# An antibody Fv against ribosomal protein bL12

The starting design is an antibody Fv that sits across a mostly helical face of its target, a large ribosomal subunit protein bL12 C-terminal domain-containing protein from Ascomycota. The structures are models, so every effect on binding is a prediction rather than a measurement.

Target: MSFAAPSSGPSSSSAAAPPPAEEEEAAPAPAAKTLFTLKLESFEATSKPKIIKEVKSMLGLSLVDSKKFAESAPKVLREGVPKEEAEKMVKTFEALGGKVSME

Starting design: VH: EVQLVQSGAEVKKPGASVKVSCKASGYTLTYYGHHWVRQAPGQGLEWIGGIYVGIDGIKYRQKFQGRVTMTADTSTSTVYMELSSLRSEDTAVYYCARLNYYDSDDDDDDDGPVWGQGTLVTVSS VL: DVQVTQSPSSLSASVGDRVTITCRSSQSLDDDLGIKSLSWYLHKPGKAPQLLIYEVSNRASGVPDRFSGSGSGTDFTLTISSLQPEDFATYYCMQDLSDRITFGQGTKVEIK

Backbone model:
């Protein structure tokens, strides 16, 4: 009963302090766009396994769902991504044979 | 920091329902699949189901089909699991988890999976 | 669906021992795309599970190199080359090939 599960007390260790919000808005400024929407547009047929593997590891999906995601391209990967992170994701997918747009 | 914070412990009678919340902080909920896993006393880990808002992907383990509902509220960055028709064998610690291997948005330490602290649900007659 | 079964269910070992845990799936986890959907987790009472190995043999970030994984098809192995005091825990294999994830029943590693 109590001894086989976490004790009758709550399982929480030290409470994690809420951090500052790091989420970015999707509203670009007129002078310079700071947040981007990333979309997997397409990929070379020979790259399909690599793209699916990247999607699976990045999104935390089963293999079946990762195949479904990739086969649904063009498909939004992420919204409201800061420029530097967006460029890294584009480079990562391009190195694997995928085409990702930044908008 | 990246974390999942779950609602507090619940005590329920057989036949009731429980709804456990899991609030995501430090990342955008819709970028990842989220999963619910439980551990009953003296038992191993058991996957209940998963939800991925980005592709409307919801799957439940067959034994929970018809008793479990998973939802998400993107405005509060929270996923929920509701389990109905509770039985004594549903007594367990319930975890929510983001089961990715890394986060390509971030080129440093926050690329691993994230688990909530767990929510004890006790079902007693 | 796809089931995974671990062996042994428990073991007793001393610090410094080499520990081997096996996981067998009810169907092959070899995918025609070459993606191997088998992971290993460590779980201690009162803590959340911790990812050790993903895709059969890749160590997760921060996991010591004494942990290694191997296998293919239906047979997989987690090896701890030299057991440390912090390694006494329950270990789980997990498959996420199918859209219904399953965990093994767990292997409890206890101090001898």
């Amino acid at each position: 009963m109590s001894f086989a599960a976490p004790s009758s007390g709550p399982s929480s260790s030290s409470a994690a302090a809420p951090p500052p919000a790091e989420e970015e808005e999707a509203a670009p400024a007129p002078a310079a766009k700071t947040l981007f929407t990333l979309k997997l547009e397409s990929f070379e047929a020979t790259s399909k396994p690599k793209i699916i593997k990247e999607v699976k590891s990045m999104l935390g999906l089963s293999l079946v769902d990762s195949k479904k995601f990739a086969e649904s391209a063009p498909k939004v990967l992420r919204e409201g991504v800061p420029k530097e992170e967006a460029e890294k994701m584009v480079k990562t997918f391009e190195a694997l044979g995928g085409k990702v747009s930044m908008e | 920091e990246v974390q999942l914070v779950q609602s507090g412990a619940e005590v329920k009678k057989p036949g009731a329902s429980v709804k456990v919340s899991c609030k995501a902080s430090g990342y955008t909920l819709t970028y990842y699949g989220h999963h619910w896993v439980r551990q009953a006393p003296g038992q191993g880990l058991e996957w209940i189901g998963g939800i991925y808002v980005g592709i409307d992907g919801i799957k439940y383990r067959q034994k929970f089909q018809g008793r479990v509902t998973m939802t998400a509220d993107t405005s509060t960055s929270t996923v929920y699991m509701e389990l109905s028709s509770l039985r004594s064998e549903d007594t367990a610690v319930y975890y929510c988890a983001r089961l990715n291997y890394y986060d390509s948005d971030d080129d440093d330490d926050d690329d691993g999976p994230v688990w909530g602290q767990g929510t004890l649900v006790t079902v007693s007659s | 669906d796809v089931q995974v079964t671990q062996s042994p269910s428990s073991l007793s070992a001393s610090v410094g021992d080499r520990v081997t845990i096996t996981c067998r799936s009810s169907q092959s986890l070899d995918d025609d795309l070459g993606i191997k959907s088998l992971s290993w987790y460590l779980h201690k009472p009162g803590k959340a599970p911790q990812l050790l190995i993903y895709e059969v043999s890749n160590r997760a970030s921060g996991v010591p190199d004494r942990f290694s994984g191997s296998g293919s098809g239906t047979d997989f192995t987690l090896t701890i080359s030299s057991l440390q005091p912090e390694d006494f825990a329950t270990y789980y294999c997990m498959q996420d090939l199918s859209d219904r994830i399953t965990f093994g029943q767990g292997t409890k590693v206890e101090i001898k």

Binder residues carry H: or L: for the heavy or light chain, target residues have no prefix, and numbering is sequential along each chain. The heavy chain covers the loop around Gly60 and reaches the strand at Arg78 and Glu79. The light chain rests on Ile52, Leu63 and Val64, with acidic side chains meeting Lys53, Lys56 and Lys67. Each design is built on, and compared with, the best so far, called the template.

## The helices and the Leu59–Leu61 patch

The first design is H:Y101Q/L:L33W. H:Tyr101 lies on Ser57 and hydrogen-bonds to Lys56, while L:Leu33 touches Pro49 and Lys67. Predicted affinity falls. The glutamine keeps a backbone bond to Ser57 but loses the ring's packing and the Lys56 bond, and the tryptophan trades Lys67 for Lys48 and Ile52. Either swap could be responsible.

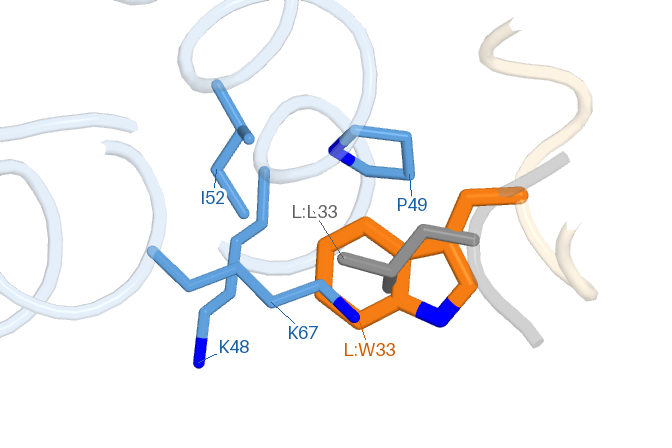
L:L33W beside Lys48, Pro49, Ile52 and Lys67, with the old side chain gray, the new one orange and the target blue. Only one of the repeated predictions is pictured each time, with dashes for its possible hydrogen bonds; the text follows the consensus of the predictions, so the two can differ.

H:Y52N/L:D30E/L:S37D replaces a tyrosine lying on Leu59, Leu61 and Phe69, an aspartate with no settled partner, and a serine that grazes Lys56 and Leu63. The predicted effect is strongly negative. The Fv cannot be placed reliably, so there are no new contacts to explain the result.

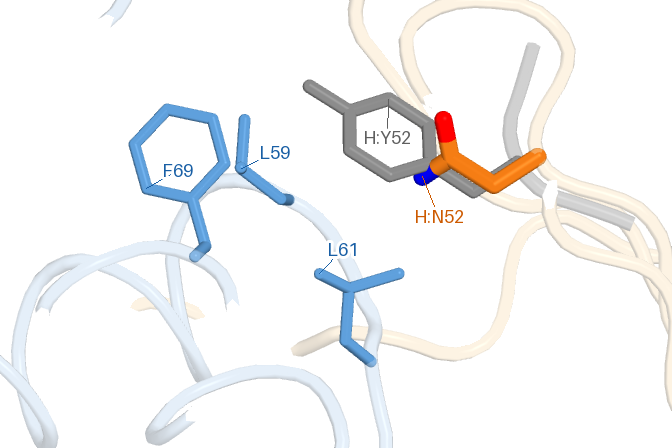
H:Y52N, laid onto the template's pose, near Leu59, Leu61 and Phe69.

H:Y31D/H:G33A/H:Y52H changes the same tyrosine, along with H:Tyr31, which rests on Arg78 and Glu79, and H:Gly33, whose backbone bonds to that of Leu59. Predicted affinity is about level. The aspartate keeps Arg78 and a bond to the Glu79 backbone, the alanine keeps the Leu59 bond, and the histidine touches Leu61. Gains and losses may cancel.

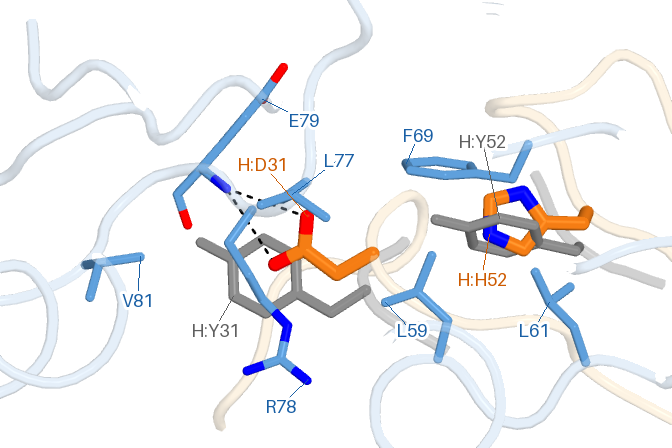
H:Y31D and H:Y52H with Leu59, Leu61, Phe69, Arg78 and Glu79.

H:I55L moves the branch point of a side chain that touches Phe69. The predicted effect is neutral. The pose shifts and leucine also reaches Asp65, Lys68 and Lys75, but H:Tyr102 loses its bond to Glu54 and H:Asp111 approaches the like-charged Glu85, plausibly offsetting the extra contact.

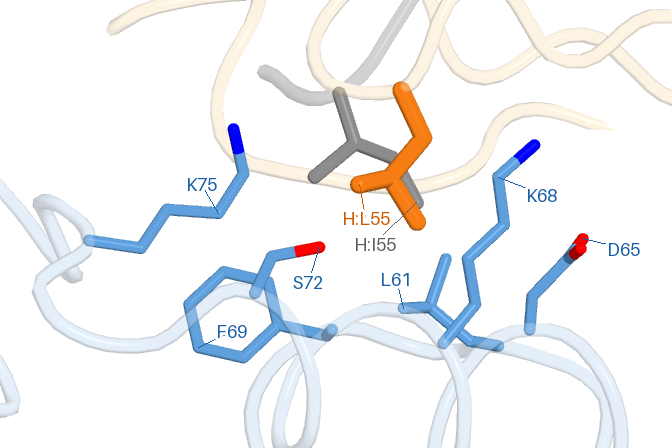
H:I55L among Asp65, Lys68, Phe69 and Lys75.

L:L33D puts an acid where leucine meets Pro49 and Lys67. It is expected to leave affinity much as it was. The aspartate stays against Pro49 and forms a salt bridge with Lys67, which may only repay the cost of taking water away from the charges.

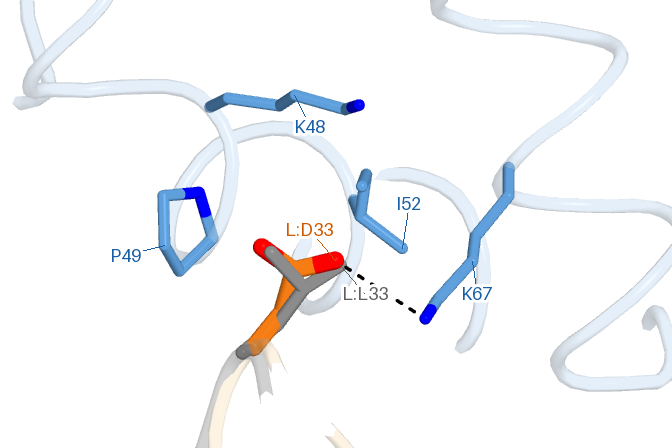
L:L33D beside Lys48, Pro49, Ile52 and Lys67.

H:Y52H now comes alone, replacing the ring on Leu59, Leu61 and Phe69. It is predicted to stabilize the complex, and this design becomes the template. Histidine lies against Leu59 and hydrogen-bonds to its backbone. The surroundings adjust, with H:Ile55 reaching Leu61 and H:His35 losing its bond to Gly60. A compact polar ring probably suits a patch where main chain is exposed among hydrophobic side chains.

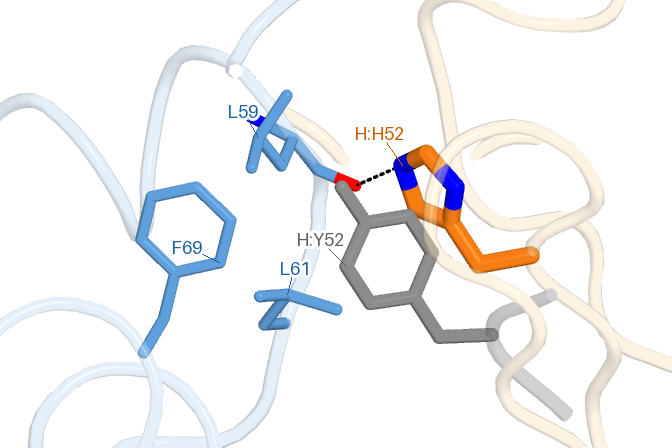
H:Y52H with Leu59, Leu61 and Phe69.

## The central loop and the charges around it

In H:I55W/L:L33K/L:D96S, the outgoing isoleucine touches Leu61, and the leucine touches Pro49, Ile52 and Lys67. The aspartate pairs with Lys56 and shares a backbone bond with Leu63. Predicted affinity falls sharply, and no dependable pose emerges. Removing an acid and adding a lysine beside the target's lysines looks unfavorable, though the tryptophan's bulk could also matter.

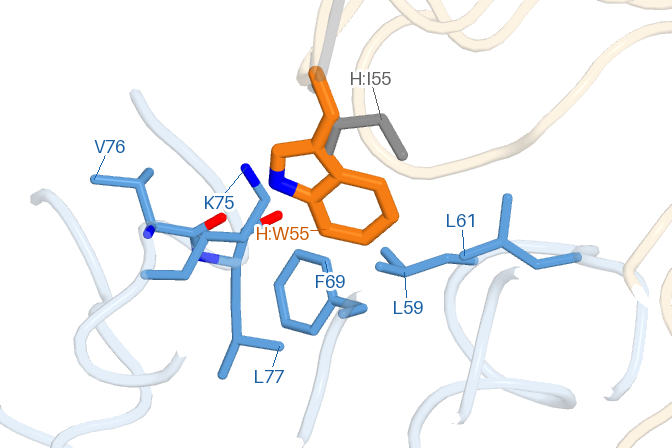
H:I55W, laid onto the template's pose, near Leu59, Leu61, Phe69 and Lys75.

H:G33A by itself adds a methyl group to the residue whose backbone bonds to Leu59. This is predicted to destabilize the complex. Alanine only brushes Leu59 and Gly60, the bond is gone, and H:His52 loses its packing against Leu59. In this setting the methyl seems to hinder close approach.

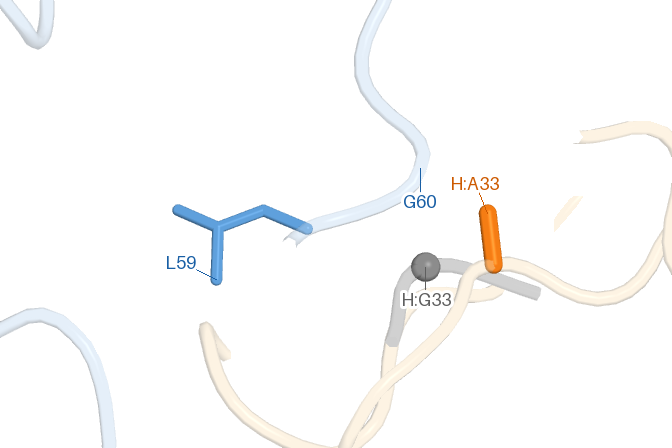
H:G33A next to Leu59 and Gly60.

H:G57I replaces another glycine, one with no lasting target contact. Predicted affinity rises, and the swap is carried forward. Isoleucine lies against Asp65, while H:His52 gains Leu61, H:Asn100 meets Gly60 and H:Tyr102 bonds to Glu54. The side chain likely fills unused space and helps seat the neighboring loops.

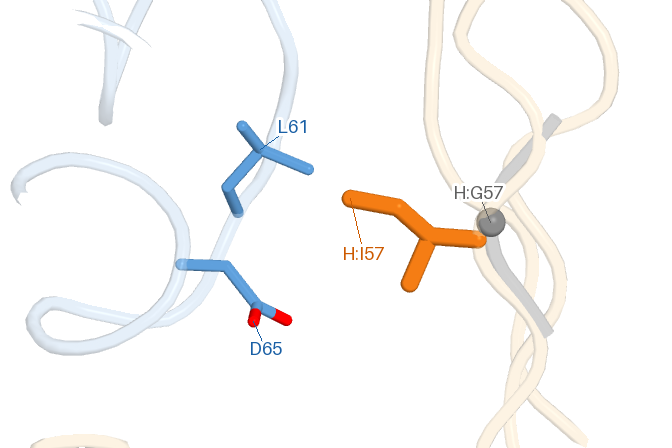
H:G57I with Leu61 and Asp65.

## Glu54, Asp65 and their neighbors

H:H52N/H:Y102R/L:L33D alters the histidine on Leu59 and Leu61, the leucine on Pro49, Ile52 and Lys67, and a tyrosine that bonds to Glu54 and covers Ser57 and Met58. Predicted affinity hardly moves. Arginine pairs with Glu54 and aspartate with Lys67, while asparagine keeps the Leu59 backbone bond without the ring's packing. The salt bridges may balance the lost packing, and asparagine at H:52 is evidently tolerable in this company.

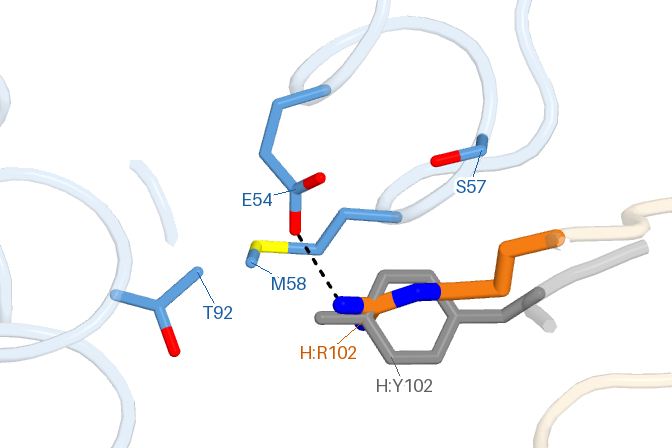
H:Y102R near Glu54, Ser57, Met58 and Thr92.

H:H52F/L:D31F/L:D99Y places aromatics at the histidine bonded to Leu59 and at two aspartates. L:Asp31 touches Leu63 and pairs with Lys67, and L:Asp99 sits near the like-charged Asp65. The combination is expected to reduce affinity greatly. Its placement is too uncertain to read contacts from. Phenylalanine cannot make histidine's side-chain hydrogen bond, but the added light-chain bulk is an equally plausible cause.

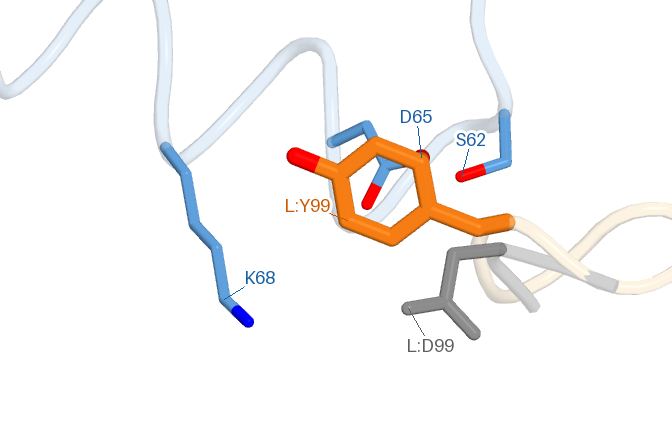
L:D99Y near Ser62, Asp65 and Lys68.

H:G33A/H:Y102K changes the glycine bonded to Leu59 and the tyrosine over Glu54, Ser57 and Met58. The predicted effect is positive, and both swaps enter the template. Lysine forms a salt bridge with Glu54 and stays on Ser57, while H:Ile57 moves from Asp65 to Leu61. This time alanine keeps the Leu59 bond, so its effect appears to depend on its surroundings. The charge pair is a plausible source of the gain, but lysine is never tested alone.

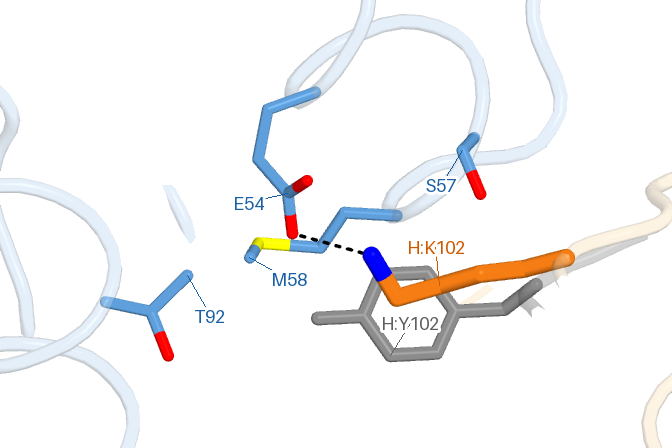
H:Y102K near Glu54, Ser57, Met58 and Thr92.

In H:I55M/H:K59R/H:N100D, the old isoleucine touches Leu61 and Phe69, the lysine pairs with Asp65 close to Lys68, and the asparagine meets Gly60 and bonds to the Ser57 backbone. No real change in affinity is predicted. Methionine reaches Leu59 and Phe69, arginine keeps the lysine's partners, and aspartate retains Gly60 without the Ser57 bond. The exchanges seem roughly equivalent overall.

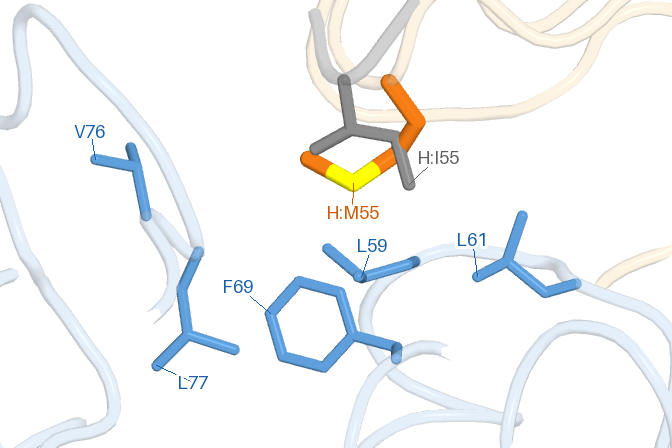
H:I55M among Leu59, Leu61, Phe69, Val76 and Leu77.

## The Arg78 strand and the light-chain rim

H:Y32W/L:L33F enlarges a tyrosine that now touches Met58 and the leucine on Pro49, Ile52 and Lys67. The pair is predicted to destabilize the complex. Tryptophan only skims Arg78 and the stretch from Ser57 to Gly60, whereas phenylalanine keeps the leucine's partners and adds Lys48. Looser packing on Met58 may be the cost, though a ring at L:33 could contribute.

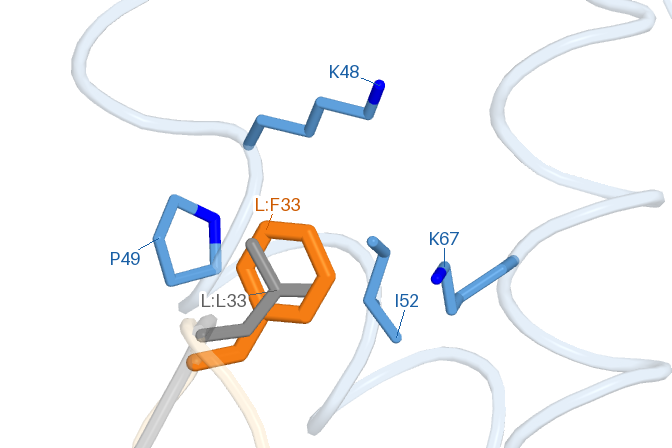
L:L33F beside Lys48, Pro49, Ile52 and Lys67.

H:Y31T/L:D31N/L:D99G replaces the tyrosine on Arg78 and Val81, the aspartate paired with Lys67, and the aspartate near Asp65. The predicted effect is negative. Threonine makes only glancing contact, asparagine keeps Leu63 without the salt bridge, and glycine bonds through its backbone to Ser62. H:Ala33 and H:His52 also loosen their hold on Leu59, so a less settled heavy chain may outweigh any relief of repulsion at Asp65.

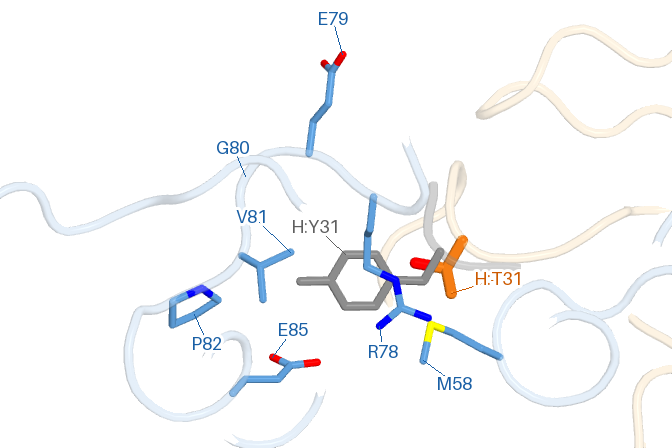
H:Y31T with Met58, Arg78, Glu79, Gly80 and Val81.

H:Y31H/H:I55V/L:D31I again changes the tyrosine on Arg78 and Val81 and the aspartate paired with Lys67, this time with the isoleucine on Leu61 and Phe69. It is expected to enhance affinity and becomes the template. Histidine keeps the tyrosine's packing and bonds to the Glu79 backbone, while its own backbone bonds to Arg78. Valine retains Phe69, H:Ile57 regains Asp65, and L:Ile31 finds no stable partner. The bonds to the strand are the likeliest benefit, and the Lys67 salt bridge appears dispensable.

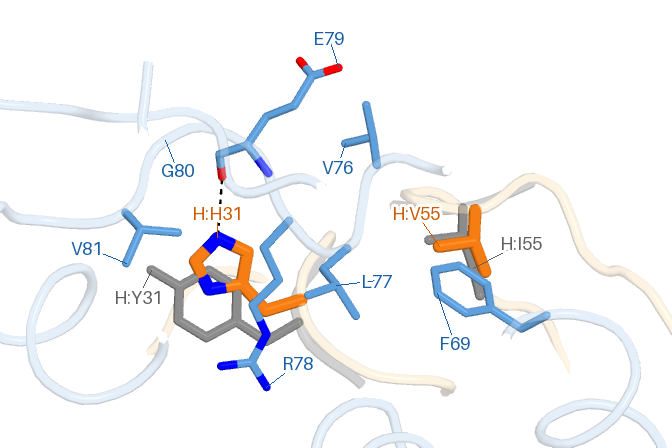
H:Y31H and H:I55V with Phe69 and the strand from Val76 to Val81.

H:H31L exchanges that histidine, with its contacts to Arg78, Glu79 and Val81, for a hydrophobic side chain of similar size. Predicted affinity falls steeply. Leucine still touches Arg78, but loses Val81 and the hydrogen bonds to the strand. Because the swap stands alone, it suggests that this position needs polar bonding as well as bulk.

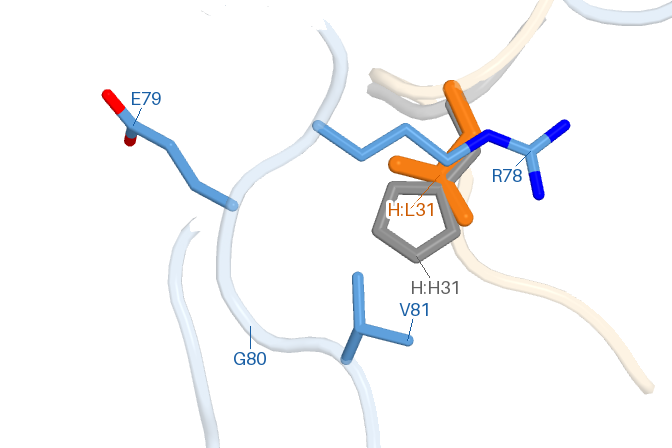
H:H31L beside Arg78, Glu79, Gly80 and Val81.

## The whole interface

The best design is H:Y31H/H:G33A/H:Y52H/H:I55V/H:G57I/H:Y102K/L:D31I. Its predicted affinity is far above that of the start, and its interface is modeled with confidence.

Final design: VH: EVQLVQSGAEVKKPGASVKVSCKASGYTLTHYAHHWVRQAPGQGLEWIGGIHVGVDIIKYRQKFQGRVTMTADTSTSTVYMELSSLRSEDTAVYYCARLNYKDSDDDDDDDGPVWGQGTLVTVSS VL: DVQVTQSPSSLSASVGDRVTITCRSSQSLDIDLGIKSLSWYLHKPGKAPQLLIYEVSNRASGVPDRFSGSGSGTDFTLTISSLQPEDFATYYCMQDLSDRITFGQGTKVEIK

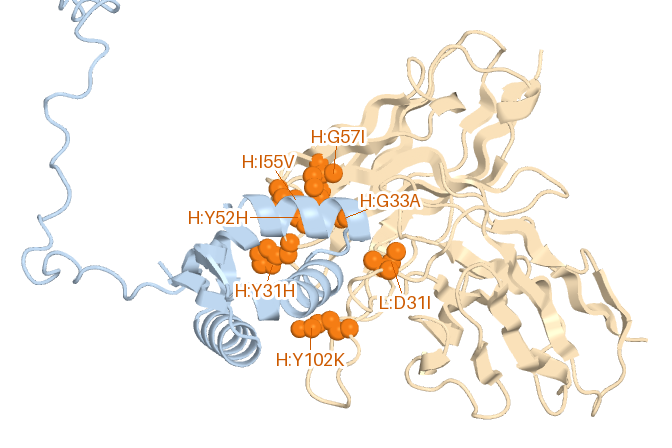
The final complex, with the target pale blue, the binder pale orange and the side chains that differ from the start as orange spheres.

The predictions favor a binder that hydrogen-bonds to the target's exposed main chain while packing beside it. Histidine does this at H:31, on the Arg78 strand, and at H:52, on Leu59. Nearby, aliphatic side chains are favored, with isoleucine at H:57 against Leu61 and Asp65, and a medium-sized residue at H:55 against Phe69. H:33 can be glycine or alanine, provided its backbone still reaches Leu59.

Around this center, the favored design matches charges. H:Lys102 meets Glu54, H:Lys59 meets Asp65, H:Asp103 and L:Glu55 meet Lys53, and L:Asp96 meets Lys56. L:Ile35 and L:Leu97 cover Leu63, and the backbones of L:Asp96 and L:Leu97 bond to the start of its helix. None of these positions is tested in isolation. At the rim, L:33 accepts leucine or aspartate.

The clearest thing to avoid is a purely hydrophobic side chain such as leucine at H:31. With less certainty, since the swaps come in groups, the predictions also disfavor aromatics or lysine at L:33, tryptophan at H:32 or H:55, phenylalanine at H:52, and the loss of H:Tyr101 or L:Asp96.